# Designing a minibinder for a DUF2283 domain-containing protein

The target is a DUF2283 domain-containing protein from the Terrabacteria group.

Target sequence: MNITIQADKDNDQLYILFRENKELAGIAAETKKLADNLYLDVDSEGRLVGIEIWQASKTLGASIEDIGLDSLVGVAEAAKLFGVKKPNFIRDYVGKEDFPKPVAALASGRIWRLKDLEEYKAHSAKQSA

Starting binder: KSFIFSFEYENDDGEYSLAEKIKQVIEFFKALFKRMGGNSKYKRAYQSLIKLLEKILKIIEKQ

All structures and binding effects here are computed, not measured.

## The binder's strand and other contact points

Does F3L/F5V/Y46M strengthen predicted binding over the starting design, our first reference? On the binder's strand, F3 rests on target A7, L69 and D70, while F5 pairs its backbone with target I5 and touches V73 and I111. In helix 2, binder Y46 lies against target I67 and hydrogen-bonds to its backbone.

Prediction: No, binding gets weaker, and the candidate cannot be placed reliably on the target. Losing three aromatic rings may leave hydrophobic surfaces poorly covered, but no single mutation can be blamed.

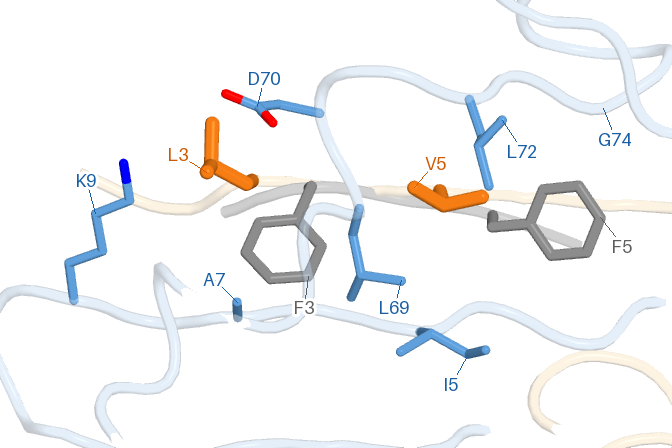
F5V and F3L near target I5, A7, L69 and L72, with old side chains gray, new ones orange and target residues blue. Throughout, dashed lines are the polar contacts of just the one model drawn; a bond that most other predictions lack is treated as absent in the text.

Quick check on I4T: gain, loss, or wash? Binder I4 sits on the strand against target Q6.

Prediction: Gain, and this candidate becomes the reference. Threonine keeps the same contact. It is still β-branched, which suits a strand, and its polarity may make it a better neighbour for glutamine.

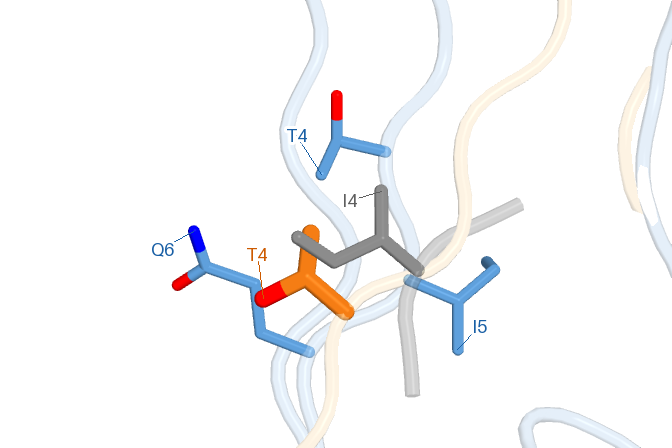
I4T beside target T4, I5 and Q6.

Is predicted binding impaired by Y16M? Binder Y16, in the loop after the strand, leans on target M1.

Prediction: No, it is about the same, and the reference stays. Methionine still touches target M1. Elsewhere, binder E15 gains a salt bridge to target R47, while contacts with target A7 and A104 lapse.

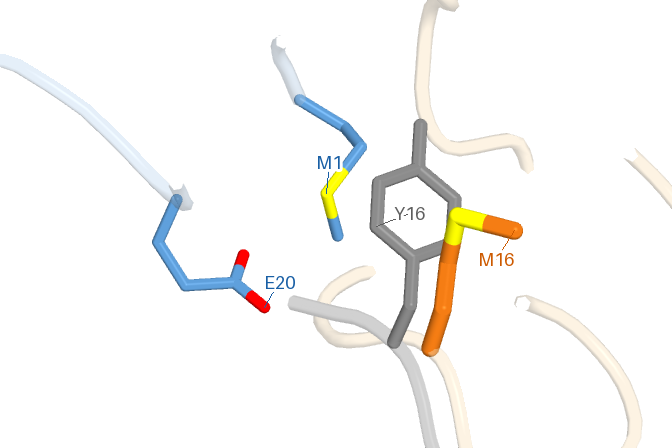
Y16M near target M1 and E20.

Does F7W/S48K/L49M impair modelled binding? Binder F7 pairs with and packs against target I3. In helix 2, binder S48 touches target L60 and hydrogen-bonds to its backbone, and binder L49 contacts target L14 and L60.

Prediction: No, it improves binding, and all three mutations join I4T in the new reference. W7 keeps the pairing, reaches target L106 and I111, and hydrogen-bonds to S108. K48 stays on target L60 without the hydrogen bond, and M49 trades target L14 for I53. The larger ring is a plausible contributor, though its effect is not isolated.

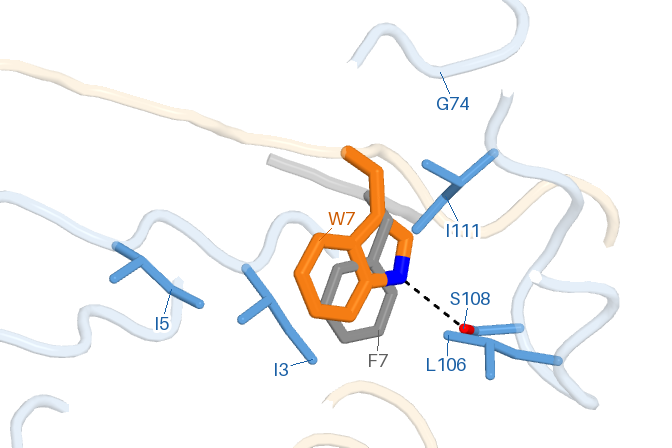
F7W among target I3, L106, S108 and I111.

## Helix 1 and positions around it

Is E8M/F28W/K41Y expected to strengthen binding? Binder E8, on the strand, only grazes the target. Binder F28, in helix 1, nestles among target I5, L69, L72, L106 and I111, and binder loop residue K41 forms a salt bridge with target D66.

Prediction: No, binding gets much weaker, with no dependable model of the complex. Tryptophan may crowd the pocket, and tyrosine cannot replace the charge pair, but their effects cannot be separated from each other or from E8M.

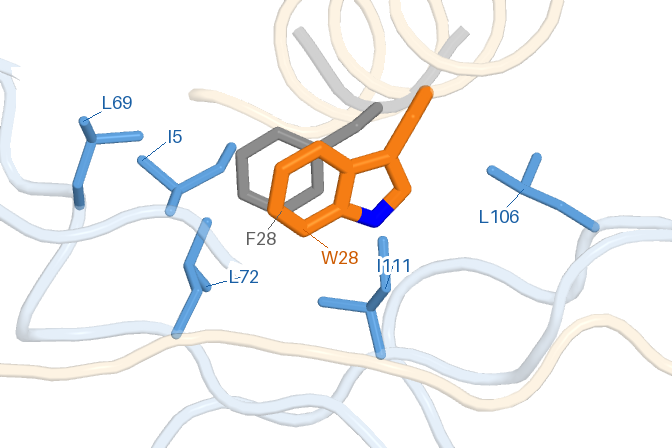
F28W with target I5, L69, L72, L106 and I111.

Gain, loss, or wash for D12M? Binder D12, in the loop, hydrogen-bonds to the backbone of target M1.

Prediction: Loss. Methionine lies against target S108 instead. That contact with a small polar residue probably does not repay the lost hydrogen bond.

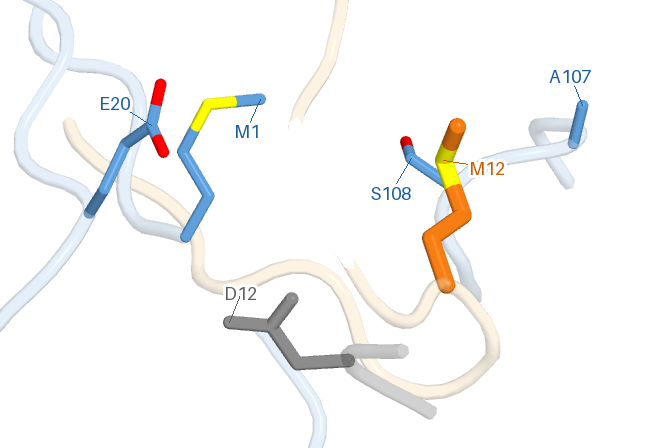
D12M near target M1, A107 and S108.

Is computed binding impaired by F28Y/L52S/K55Q? Binder F28 occupies the hydrophobic pocket. In helix 2, binder L52 contacts target L38, I53 and T59, while binder K55 has no lasting partner.

Prediction: Yes, severely. Y28 retains only target I5 and L72, S52 just brushes target T59, and Q55 remains unengaged. Binder K41 also loses its salt bridge. Adding polarity at two hydrophobic sites is a likely cause, with each site's share unknown.

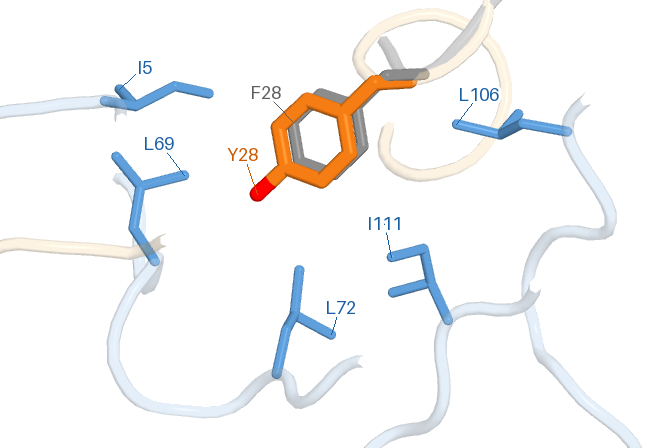
F28Y with target I5, L69, L72, L106 and I111.

Does V25F impair predicted binding? Binder V25, in helix 1, sits against target strand residues I3, I16 and F18.

Prediction: Yes, binding is greatly impaired, and no trustworthy arrangement of the two proteins emerges. The site is hydrophobic, but it probably has too little room for a phenyl ring.

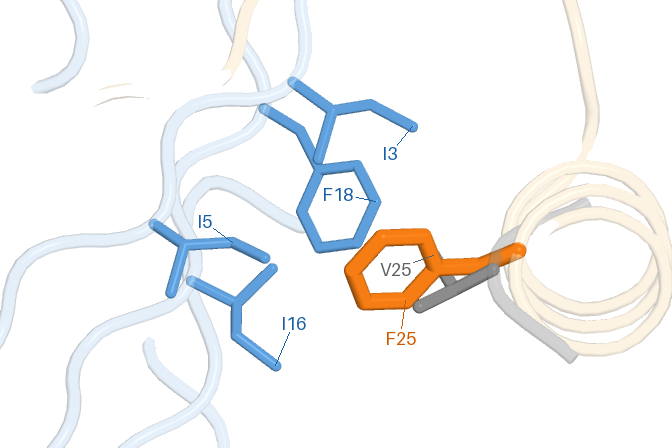
V25F facing target I3, I5, I16 and F18.

## The loop after the strand, and the face of helix 1

Does Y16I strengthen modelled binding? The reference's Y16 rests on target M1.

Prediction: No, binding gets weaker. Isoleucine keeps that contact, but binder K21 loses its salt bridge to target E20, and binder V25 loses touch with target I3. Since methionine is tolerated here, removing the ring is not enough to explain the result, and the cost may be indirect.

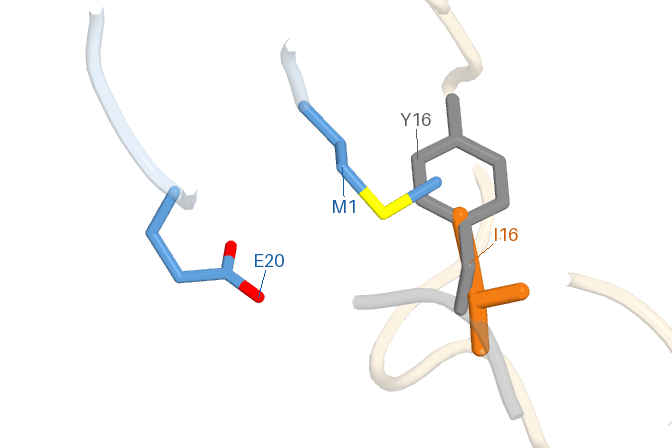
Y16I near target M1 and E20.

Is F28N a gain, a loss, or a wash? Here binder F28, enclosed by target I5, L69, L72, L106 and I111, changes alone.

Prediction: A large loss. Asparagine keeps only L106 from that pocket and hydrogen-bonds to target S108, while binder W7 loses its own bond to S108. A small polar side chain probably leaves the pocket underfilled.

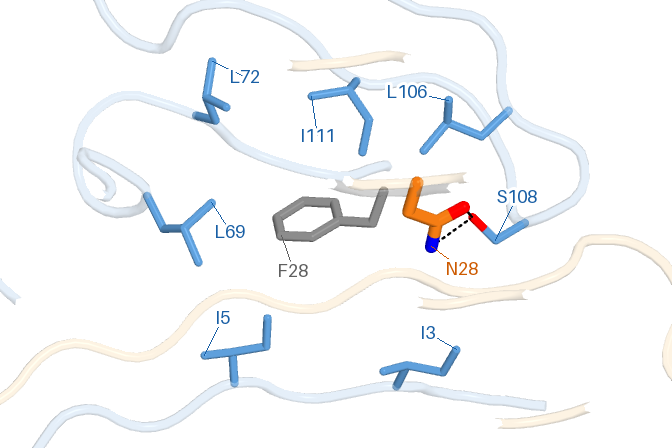
F28N among target I5, L69, L72, L106, S108 and I111.

Is binding expected to suffer from K21Y? Binder K21, in helix 1, lies along target M1, F18 and L48, forms a salt bridge with E20 and hydrogen-bonds to the L48 backbone.

Prediction: Yes, badly. Tyrosine touches target M1 and F18 but makes neither polar interaction, and binder D12, E15 and Y16 lose contacts too. Lysine seems to fit because it combines a greasy stem with a charged tip.

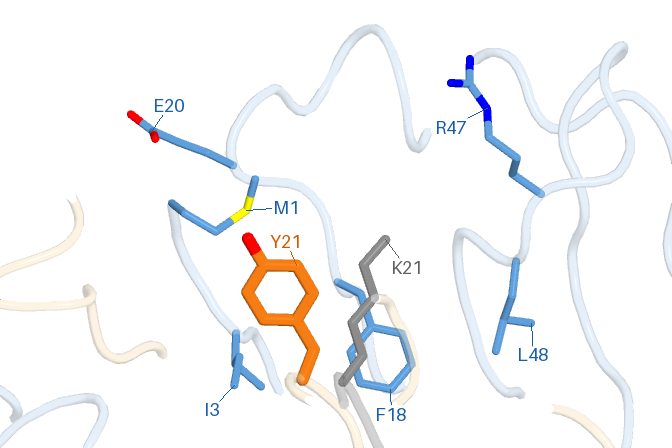
K21Y with target M1, F18, E20 and L48.

Does A31G impair computed binding? Binder A31, in helix 1, touches target A104.

Prediction: Yes, binding is impaired. Glycine gives up that contact and only skims target V103. The missing methyl group may matter for packing, and glycine also tends to destabilize helices.

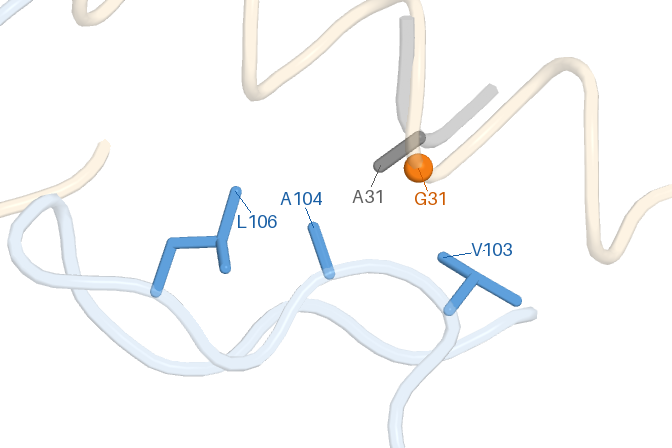
A31G beside target V103, A104 and L106.

Is Y16F predicted to strengthen binding? This removes only the hydroxyl from binder Y16, which lies on target M1.

Prediction: No, binding gets weaker. The ring still meets target M1, but binder E10 and D12 lose hydrogen bonds to the target's backbone. The loop may shift, though the contacts do not explain why methionine is tolerated while phenylalanine and isoleucine are not.

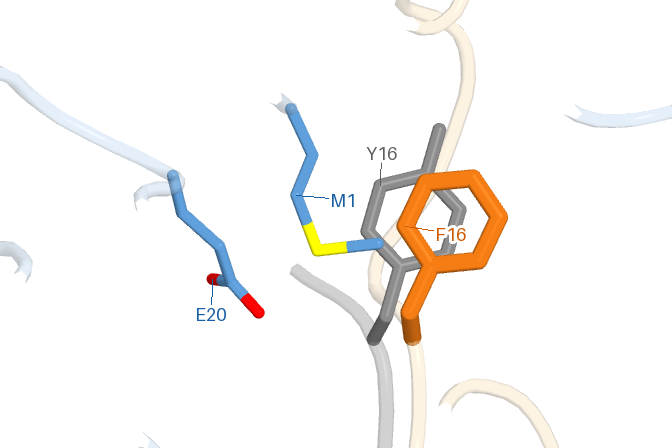
Y16F near target M1 and E20.

Quick check on E10A: gain, loss, or wash? Binder loop residue E10 touches target V75 and G109 and shares a backbone hydrogen bond with S108. It also engages target R110 through a salt bridge and a hydrogen bond to its backbone.

Prediction: Loss. Alanine makes only faint contact with target A107 and S108, and binder W7 loses its bond to S108. Glutamate's reach and charge probably secure this part of the loop.

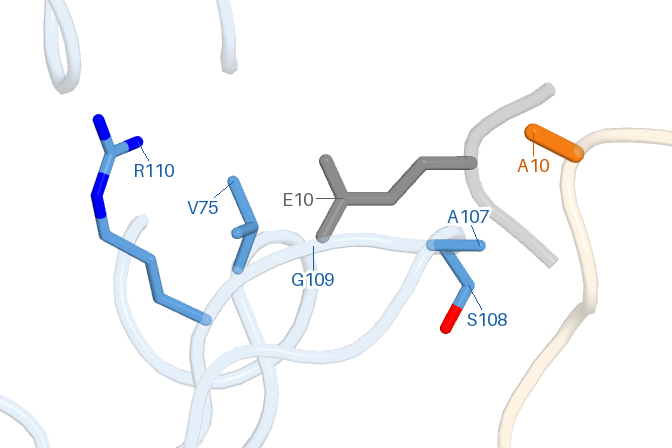
E10A near target V75, S108, G109 and R110.

## The N-terminal segment and helix 2

Is modelled binding impaired by K1D? Binder K1, at the tip of the chain, hardly contacts target K9, D10 and E65.

Prediction: No, it is preserved, and the reference is unchanged. Aspartate settles against target K9 and forms a backbone hydrogen bond with it. A mobile chain end near both kinds of charge may have little preference for either.

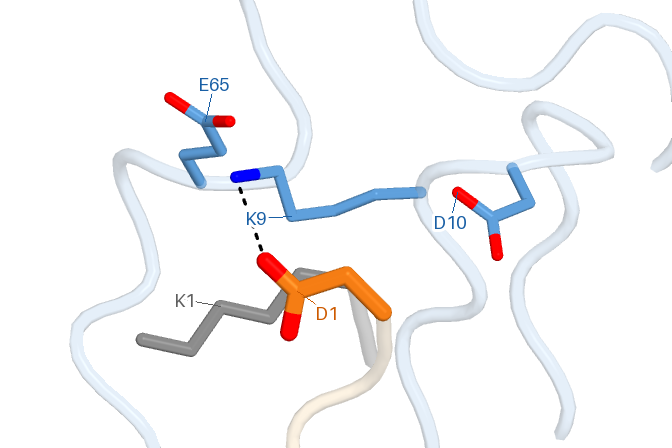
K1D near target K9, D10 and E65.

Does R44M impair predicted binding? Binder R44, in helix 2, has no persistent contact with the target.

Prediction: No; binding is left about as it was, and R44 stays. Methionine finds no regular partner either, which suggests that this position contributes little to the interface.

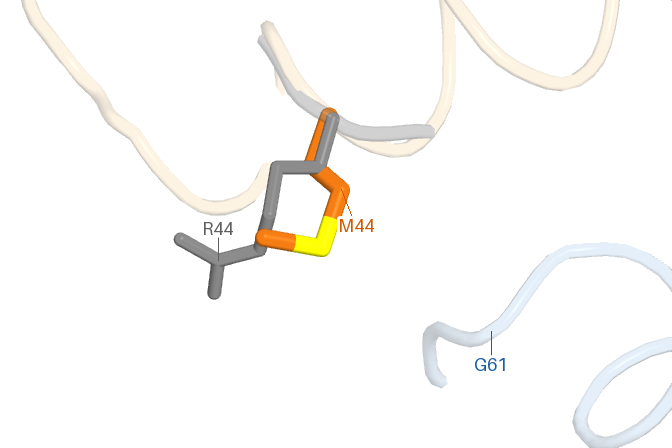
R44M near target G61.

Does A45V strengthen computed binding? Binder A45, in helix 2, sits at the fringe of target L60, A62 and I67.

Prediction: No, binding stays about the same, so the mutation is not kept. Valine packs against target A62, D66 and I67. Its poorer fit to helical structure may offset the added contact.

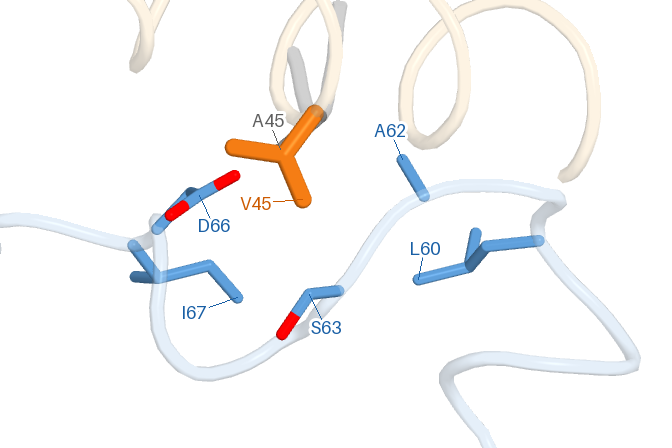
A45V among target L60, A62, D66 and I67.

Gain, loss, or wash for F5Y? Binder F5 pairs with target I5, and in the reference its ring contacts target L69, L72, V73 and I111.

Prediction: Loss. Tyrosine keeps these contacts and adds a hydrogen bond to the backbone of target G74, but binder W7 loses its hold on target L106 and S108. Making room for the hydroxyl may disturb the neighbouring ring.

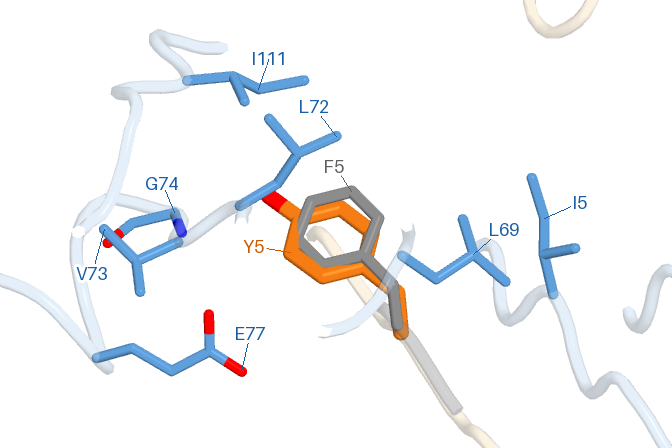
F5Y among target I5, L69, L72, V73, G74 and I111.

## The whole interface

The best design overall carries I4T/F7W/S48K/L49M. It is predicted to bind far better than the starting design, and its interface is modelled with confidence.

Final binder: KSFTFSWEYENDDGEYSLAEKIKQVIEFFKALFKRMGGNSKYKRAYQKMIKLLEKILKIIEKQ

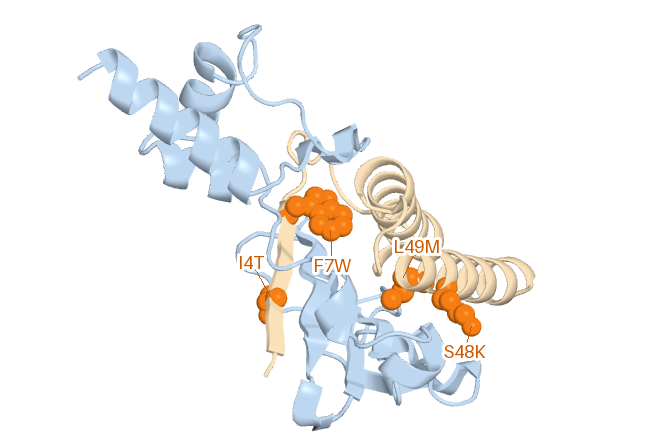
The final complex, with the target pale blue, the binder pale orange and the side chains that differ from the start as orange spheres.

The predictions favor a binder strand paired with the target's N-terminal strand, with aromatic side chains at binder positions 3, 5 and 7 and threonine at 4, facing target Q6. Phenylalanine is preferred to tyrosine at 5. Tryptophan at 7 is supported only together with K48 and M49.

In binder helix 1, they favor F28 in the pocket formed by target I5, L69, L72, L106 and I111, a compact V25 against target I3, I16 and F18, and A31 against target A104. Binder helix 2 covers target L34, L38, I53 and L60 with the hydrophobic M49, L52 and I56, although none of these is tested alone.

Around this core, the predictions favor binder K21 paired with target E20, binder E10 paired with target R110, and binder D12 bonded to the backbone of target M1. Binder position 16 takes tyrosine or methionine, and positions 1, 44 and 45 tolerate the mutations tried.

The changes to avoid are a bulky ring at binder position 25, a small polar residue at 28, glycine at 31, isoleucine or phenylalanine at 16, and removal of the charge at 10, 12 or 21.